Target, an EthD domain-containing protein: MIKVVTLLFKKPGLSKDEFRDYYENHHCQLGEKYLAPHALRYVRRYPILAGDGADDPEFDVMMEVWFENYHAMESAMGEMTTETAQAELSEDEEKLFDRDRTQSFIVDECESDLDVAEAQRDQEEL

Starting nanobody (both chains are numbered sequentially): QLQLVESGGGLVQPGGSLRLSCEASGFTYPLDYMAWYRQAPGKQRELVAFIFSGGRTRYADSVKGRFTISRDNAKNTVYLQMNSLRPEDTAIYYCAKGTIIFFIRRDIYWGKGTPVTVSS

A model of the two together, with the target as the first chain:
Amino acid sequence: MIKVVTLLFKKPGLSKDEFRDYYENHHCQLGEKYLAPHALRYVRRYPILAGDGADDPEFDVMMEVWFENYHAMESAMGEMTTETAQAELSEDEEKLFDRDRTQSFIVDECESDLDVAEAQRDQEEL
Amino acid sequence: QLQLVESGGGLVQPGGSLRLSCEASGFTYPLDYMAWYRQAPGKQRELVAFIFSGGRTRYADSVKGRFTISRDNAKNTVYLQMNSLRPEDTAIYYCAKGTIIFFIRRDIYWGKGTPVTVSS
């Protein structure tokens, strides 16, 4: 499974509400158009301040796309790299995002088995 | 520092073949790609062929079936095999390396170009 994570920053001058409304009602449909044949998941995660004294994260959205493998990922990206797709995506991205701050990366995910960890804790208490 | 060095251009008759080479330095990462562009006099630079780090390829419609992009990872070299050449394929051919960031191609490095002339 390939998980591509992107940290997105809203364009200066947009309110948080304007940014989210446009992304969820317009821009994500462009993403869906190109990703739906290939992606297993397409998610936008908007931070919520966890506490009164917590620092705000610097990014405005953490976006994730999941692919079964590199071939599926490259198939989606191949469809997006046409001149028509690039023009359409770029025009919309320039309205919404501070594109110079965008960061994309693939994650190496390490997951704990909490059932095993709970079983170990119970054994040590005996 | 990344360097891209093209070779293999020249003069060829219609229906002939040429093989372009682009030797790159540095590492290749999962979101990276290599591409061939061309620019004819008075025209905008256009994408010809595209290869992802995992080997998937894409071609402009005008060259599909005639051109083949490939890579040799051991030599860190990308090739463009051009068959059935036509006068309209006359251009300067550029090798490029870039990365996909938020679905957008970012062509980061460019070669100097290698001229290809298809003429009688």

All structures and binding effects described here are computed predictions, not measurements.

## Design 1

Problem: What does P30M/L31V do in the binder's CDR1?

Solution: Predicted affinity is far lower. Originally, P30 rests against target Y70 and I106, and L31 against target M73, M77, S104 and I106. The variant has no reliable pose, so neither substitution can be singled out.

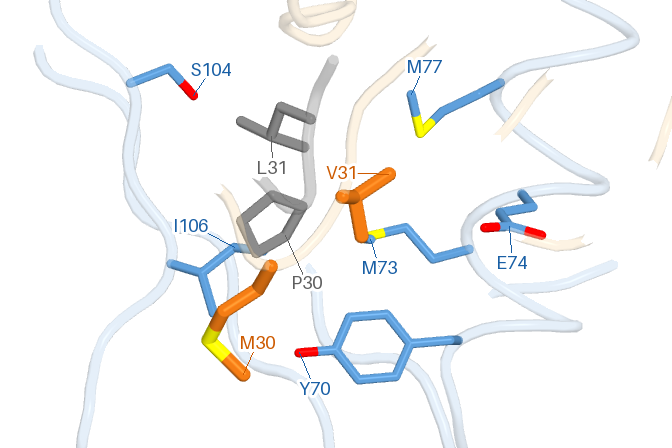
P30M/L31V near target Y70, M73 and I106, with old side chains gray, new ones orange and target residues blue. Here and below, any dashes link polar atoms that lie close in one sampled model; the discussion ignores those that don't recur across predictions.

## Design 2

Problem: How does F102Y/R106L fare in CDR3?

Solution: The calculation strongly disfavors it. Leucine removes a positive charge near target R99, but also the side chain that bonds to that residue's backbone. Tyrosine adds a hydroxyl to a ring lying among target T6, L8, M63, E93 and F97. The new contacts are too uncertain to read.

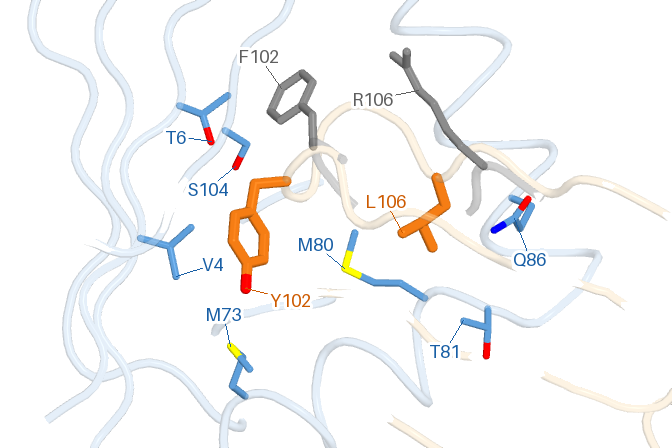
F102Y/R106L with target T6, M80, Q86 and S104.

## Design 3

Problem: What follows when I104G removes a CDR3 side chain?

Solution: The design ranks far lower and cannot be placed with confidence. Binder I104 lies against target L89, S90 and E93, and may steady the loop in this sequence.

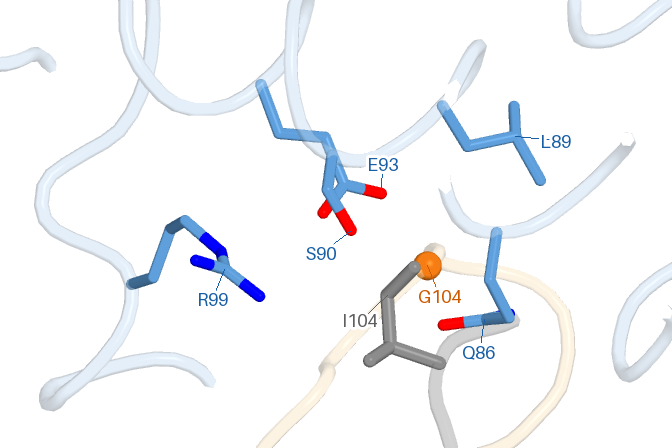
I104G beside target L89, S90 and E93.

## Design 4

Problem: What about G55I in CDR2?

Solution: It is expected to reduce affinity sharply. Binder G55 only grazes target E74, and no dependable pose emerges with isoleucine. Perhaps this turn needs the backbone angles that glycine allows.

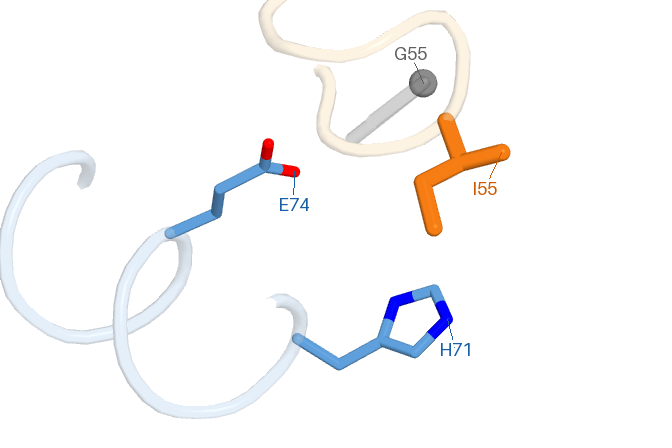
G55I laid onto the earlier pose, near target H71 and E74.

## Design 5

Problem: How does CDR1 respond to P30V alone?

Solution: Predicted affinity is much lower, so the start remains the best design so far. Proline touches target Y70 and I106, while valine's placement is unresolved. Both are nonpolar, which suggests that proline's backbone restraint matters.

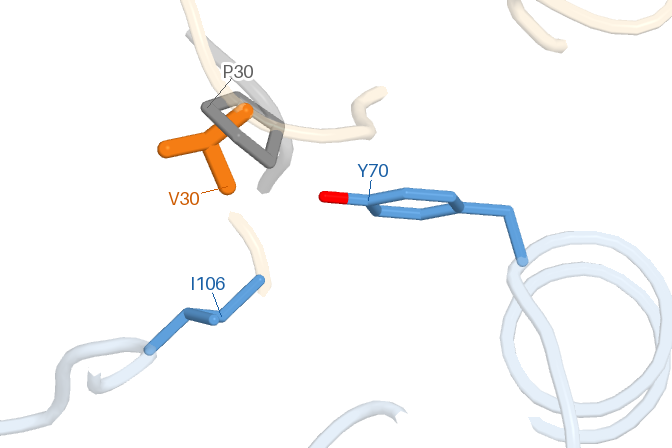
P30V next to target Y70 and I106.

## Design 6

Problem: G54K/R56V moves a positive charge along CDR2. What is the effect?

Solution: The pair is predicted to boost binding and is carried forward. Binder K54 adds packing against target Y70 and E74, while V56 trades arginine's contacts with target S75 for H71. Binder S53 and G55 gain hydrogen bonds to target E74, although CDR1 loses contact with target Y70 and M77. Together, the substitutions may seat CDR2 better on this helix.

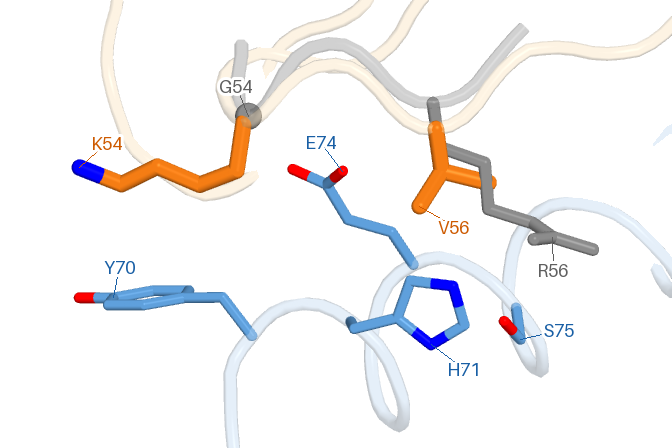
G54K/R56V along target Y70, H71, E74 and S75.

## Design 7

Problem: Where does R58K/F102R, spanning CDR2 and CDR3, rank?

Solution: It ranks lower than design 6. Binder K58 loses arginine's hydrogen bond to the target G78 backbone. Binder R102 gains a salt bridge to target E93 and a hydrogen bond to H27, but gives up the backbone bond to target S104. The lost bonds, or a charge in largely nonpolar surroundings, may outweigh the gains.

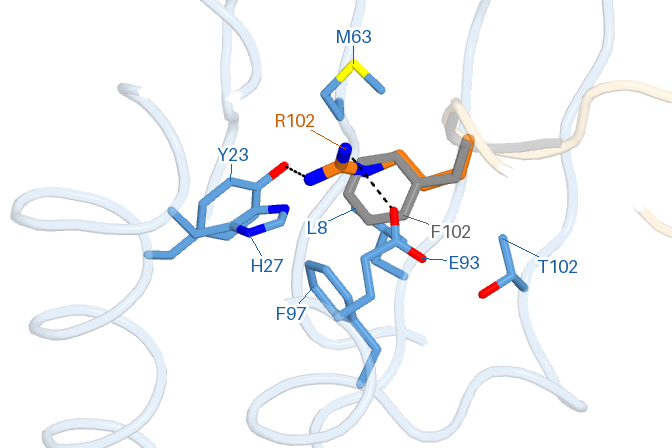
F102R among target L8, H27, M63, E93 and F97.

## Design 8

Problem: What if F102K/F103Q makes two CDR3 aromatic positions polar?

Solution: This is predicted to diminish binding. Lysine keeps the old contacts and bonds to target H27 and E93. Glutamine still touches target M80 but loses L35 and L89. Lost hydrophobic packing is a plausible cause, though burying lysine may also cost something.

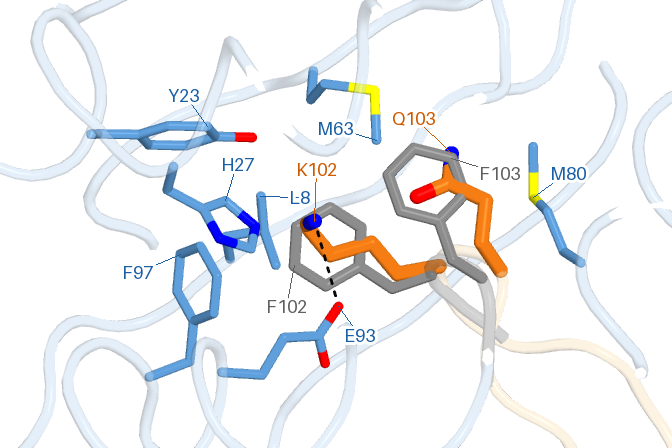
F102K/F103Q with target H27, M63, M80 and E93.

## Design 9

Problem: What comes of F52Y/I104V, in CDR2 and CDR3?

Solution: The pair is heavily disfavored by the calculation. Binder F52 covers target E74, M77 and G78, and I104 meets target L89, S90 and E93. Without a trustworthy new pose, contacts cannot explain why such modest changes matter so much.

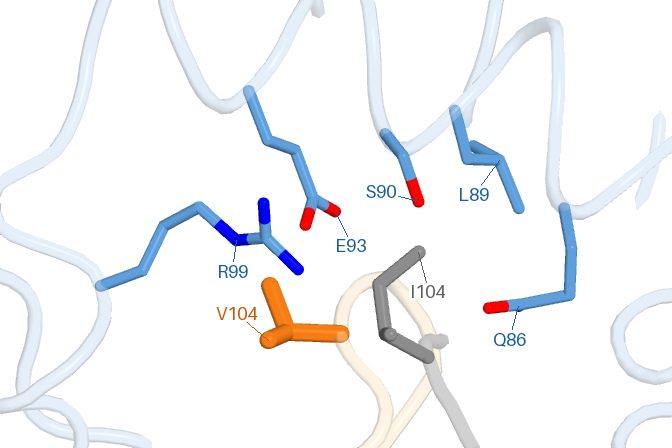
I104V near target L89, S90 and E93.

## Design 10

Problem: How does L31P/K54G, in CDR1 and CDR2, compare?

Solution: It ranks far lower. Binder P31 retains target M73 but loses S104 and I106. Restoring glycine removes lysine's packing on target Y70 and E74, and binder S53 and G55 lose their backbone bonds to that glutamate. Both loops appear to loosen, so either substitution could be responsible.

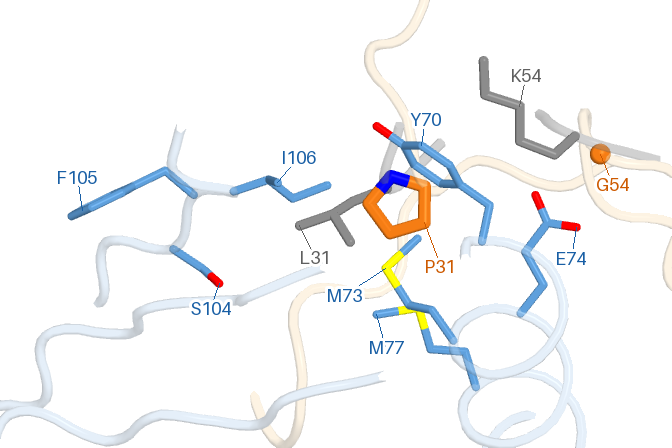
L31P/K54G with target Y70, M73, E74 and I106.

## Design 11

Problem: What does I104G do with G54K/R56V in place?

Solution: Predicted affinity is again far lower. Glycine forms a backbone bond to target R99 but gives up isoleucine's packing. Binder F102 shifts from target T6 and L8 toward V4, M77 and M80, suggesting that the loop settles differently.

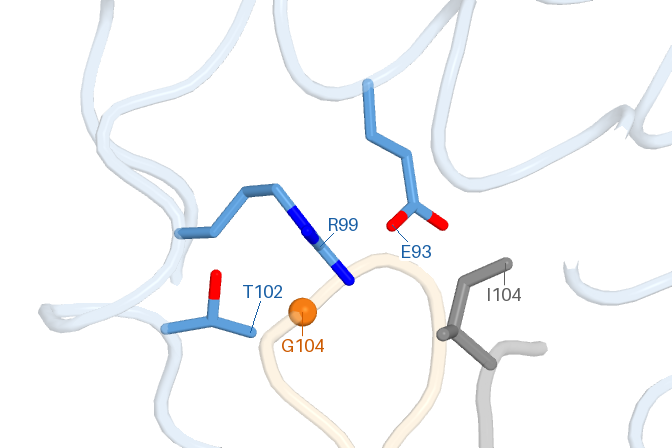
I104G near target E93, R99 and T102, with the old binder laid onto the new pose.

## Design 12

Problem: And a polar side chain there, with I104T?

Solution: Predicted affinity is about unchanged, and design 6 stays the best design so far. Threonine still touches target L89 and hydrogen-bonds to E93 and R99, which may offset the reduced packing.

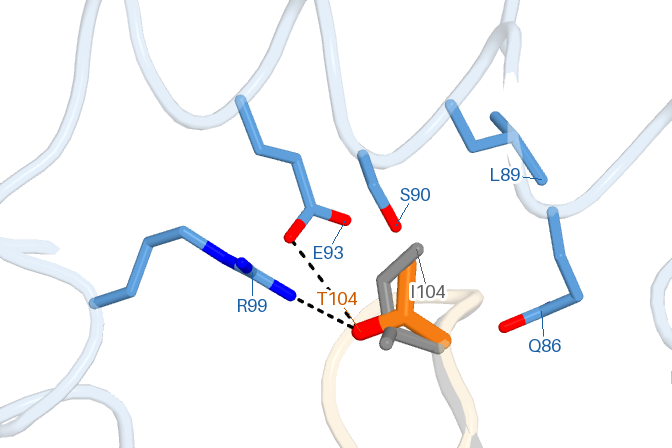
I104T beside target L89, E93 and R99.

## Design 13

Problem: What happens when F102G removes a ring from CDR3?

Solution: The calculation favors it, making this the best design so far. Glycine gives up all the ring's packing but keeps the backbone bond to target S104. Binder L31 now reaches target V4, F103 reaches target Y42, and R105 bonds to the target T81 backbone. The ring, for all its contacts, may have kept other residues from seating well.

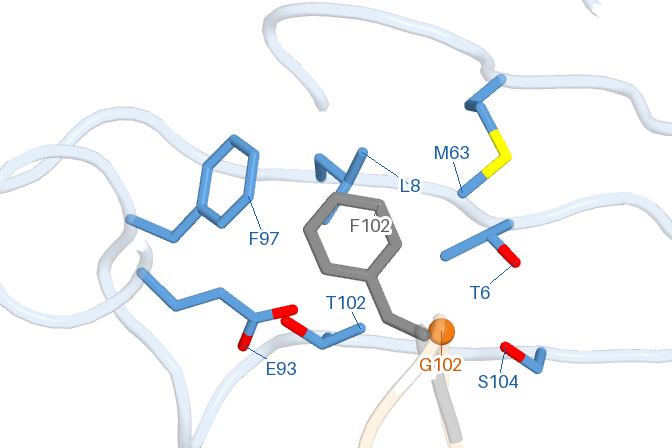
F102G among target T6, L8, M63, F97 and S104.

## Design 14

Problem: With binder G102 in place, how does I104S fare?

Solution: It ranks about level and is not kept. Serine replaces isoleucine's packing with hydrogen bonds to target S90, E93 and R99, apparently an even exchange.

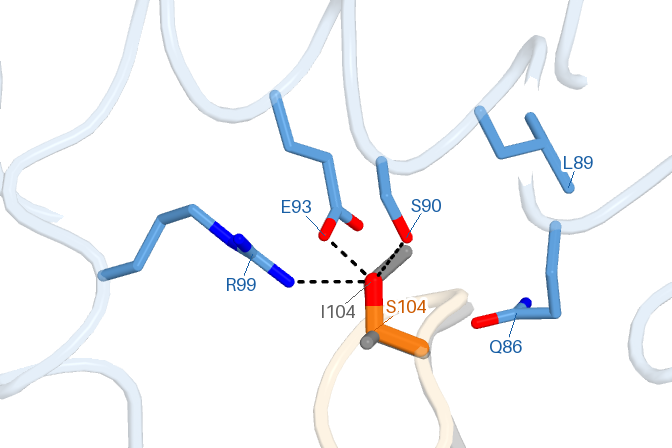
I104S facing target S90, E93 and R99.

## Design 15

Problem: What does I104G do alongside binder G102?

Solution: Here it is expected to enhance affinity, and it is carried forward. The glycine backbone bonds to both E93 and R99 of the target. Binder F103 gains target V65, and CDR1 gains target F105 and T81, although binder R105 leaves target Q86. Only F102G separates this sequence from design 11, so the effect depends on that neighbor. Removing the ring may let the flexible loop fit more closely.

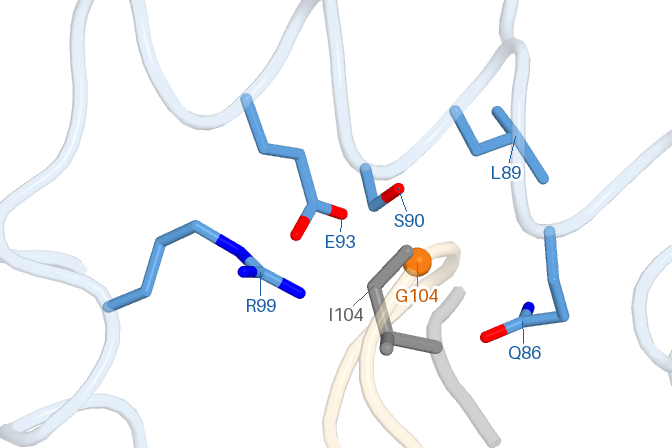
I104G with target Q86, E93 and R99.

## Design 16

Problem: What if F52G removes a ring from CDR2?

Solution: Predicted affinity is lower than for design 15. Phenylalanine lies across target E74, M77 and G78, whereas glycine scarcely reaches E74. Binder Y33 and F50 pick up contact with target M77, but seemingly cannot replace the ring.

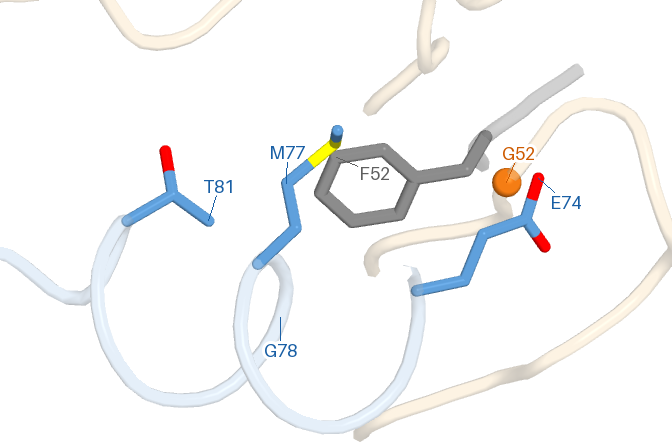
F52G over target E74, M77 and G78.

## Design 17

Problem: How does CDR3 respond to G104Q?

Solution: The substitution is disfavored by the calculation. Glutamine both touches and hydrogen-bonds to target E93 and R99, yet binder F103 loses target V65 and R105 loses its bond to the target R99 backbone. The longer side chain may displace the loop.

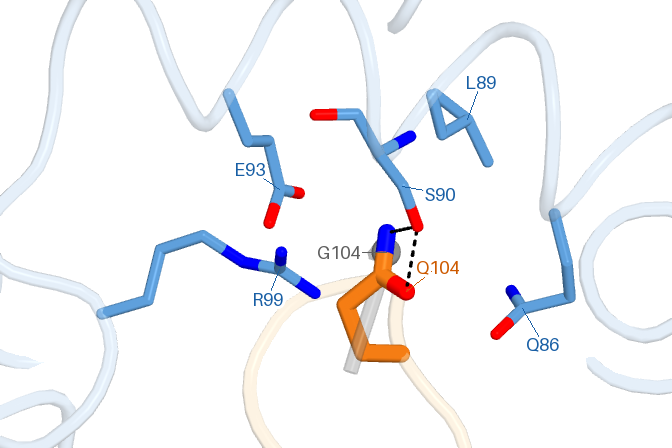
G104Q beside target E93 and R99.

## Design 18

Problem: G55F/G102A adds side chains to CDR2 and CDR3. What results?

Solution: The pair is predicted to diminish binding greatly. Binder A102 keeps the backbone bond to target S104, but F55 finds no stable contact, and both it and S53 lose backbone bonds to target E74. This suggests a disturbed CDR2 turn, consistent with design 4, though alanine may contribute.

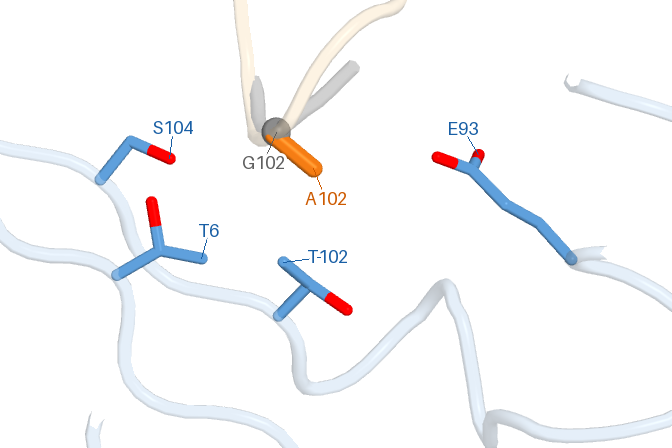
G102A near target T6, E93, T102 and S104.

## What the target wants

Design 15, carrying G54K/R56V/F102G/I104G, is the best overall. It ranks far higher than the start, and its interface is predicted with confidence.

Its sequence: QLQLVESGGGLVQPGGSLRLSCEASGFTYPLDYMAWYRQAPGKQRELVAFIFSKGVTRYADSVKGRFTISRDNAKNTVYLQMNSLRPEDTAIYYCAKGTIIGFGRRDIYWGKGTPVTVSS

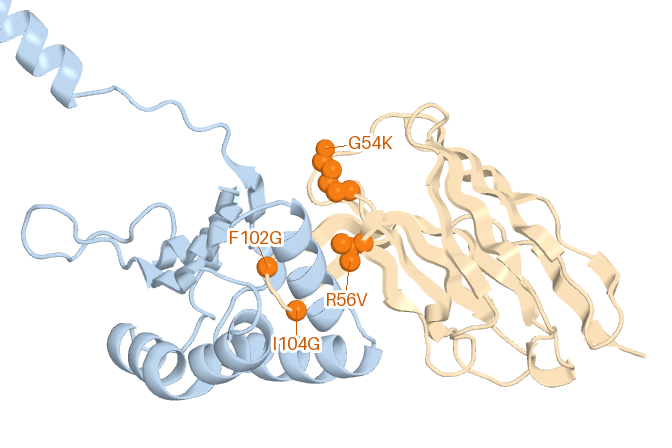
The final complex, with the target pale blue, the binder pale orange and side chains that differ from the start as orange spheres.

In CDR3, the predictions favor one hydrophobic anchor flanked by glycines. Binder F103 sits among target L35, Y42, M63, V65, M80 and L89, while the G102 and G104 backbones bond to target S104, E93 and R99. Glycine at binder position 104 is favored only once the ring at 102 is gone. Glutamine at 104 is disfavored, as are the paired substitutions that put a positive charge at 102, despite their salt bridges.

In CDR2, they favor the F52 ring against the target helix, K54 together with V56, and glycine at 55, in a turn that surrounds target E74 with hydrogen bonds. Bulk at binder position 55 and loss of the ring at 52 are best avoided. In CDR1, they favor keeping the rigid P30 and the nonpolar L31 against the patch around target I106.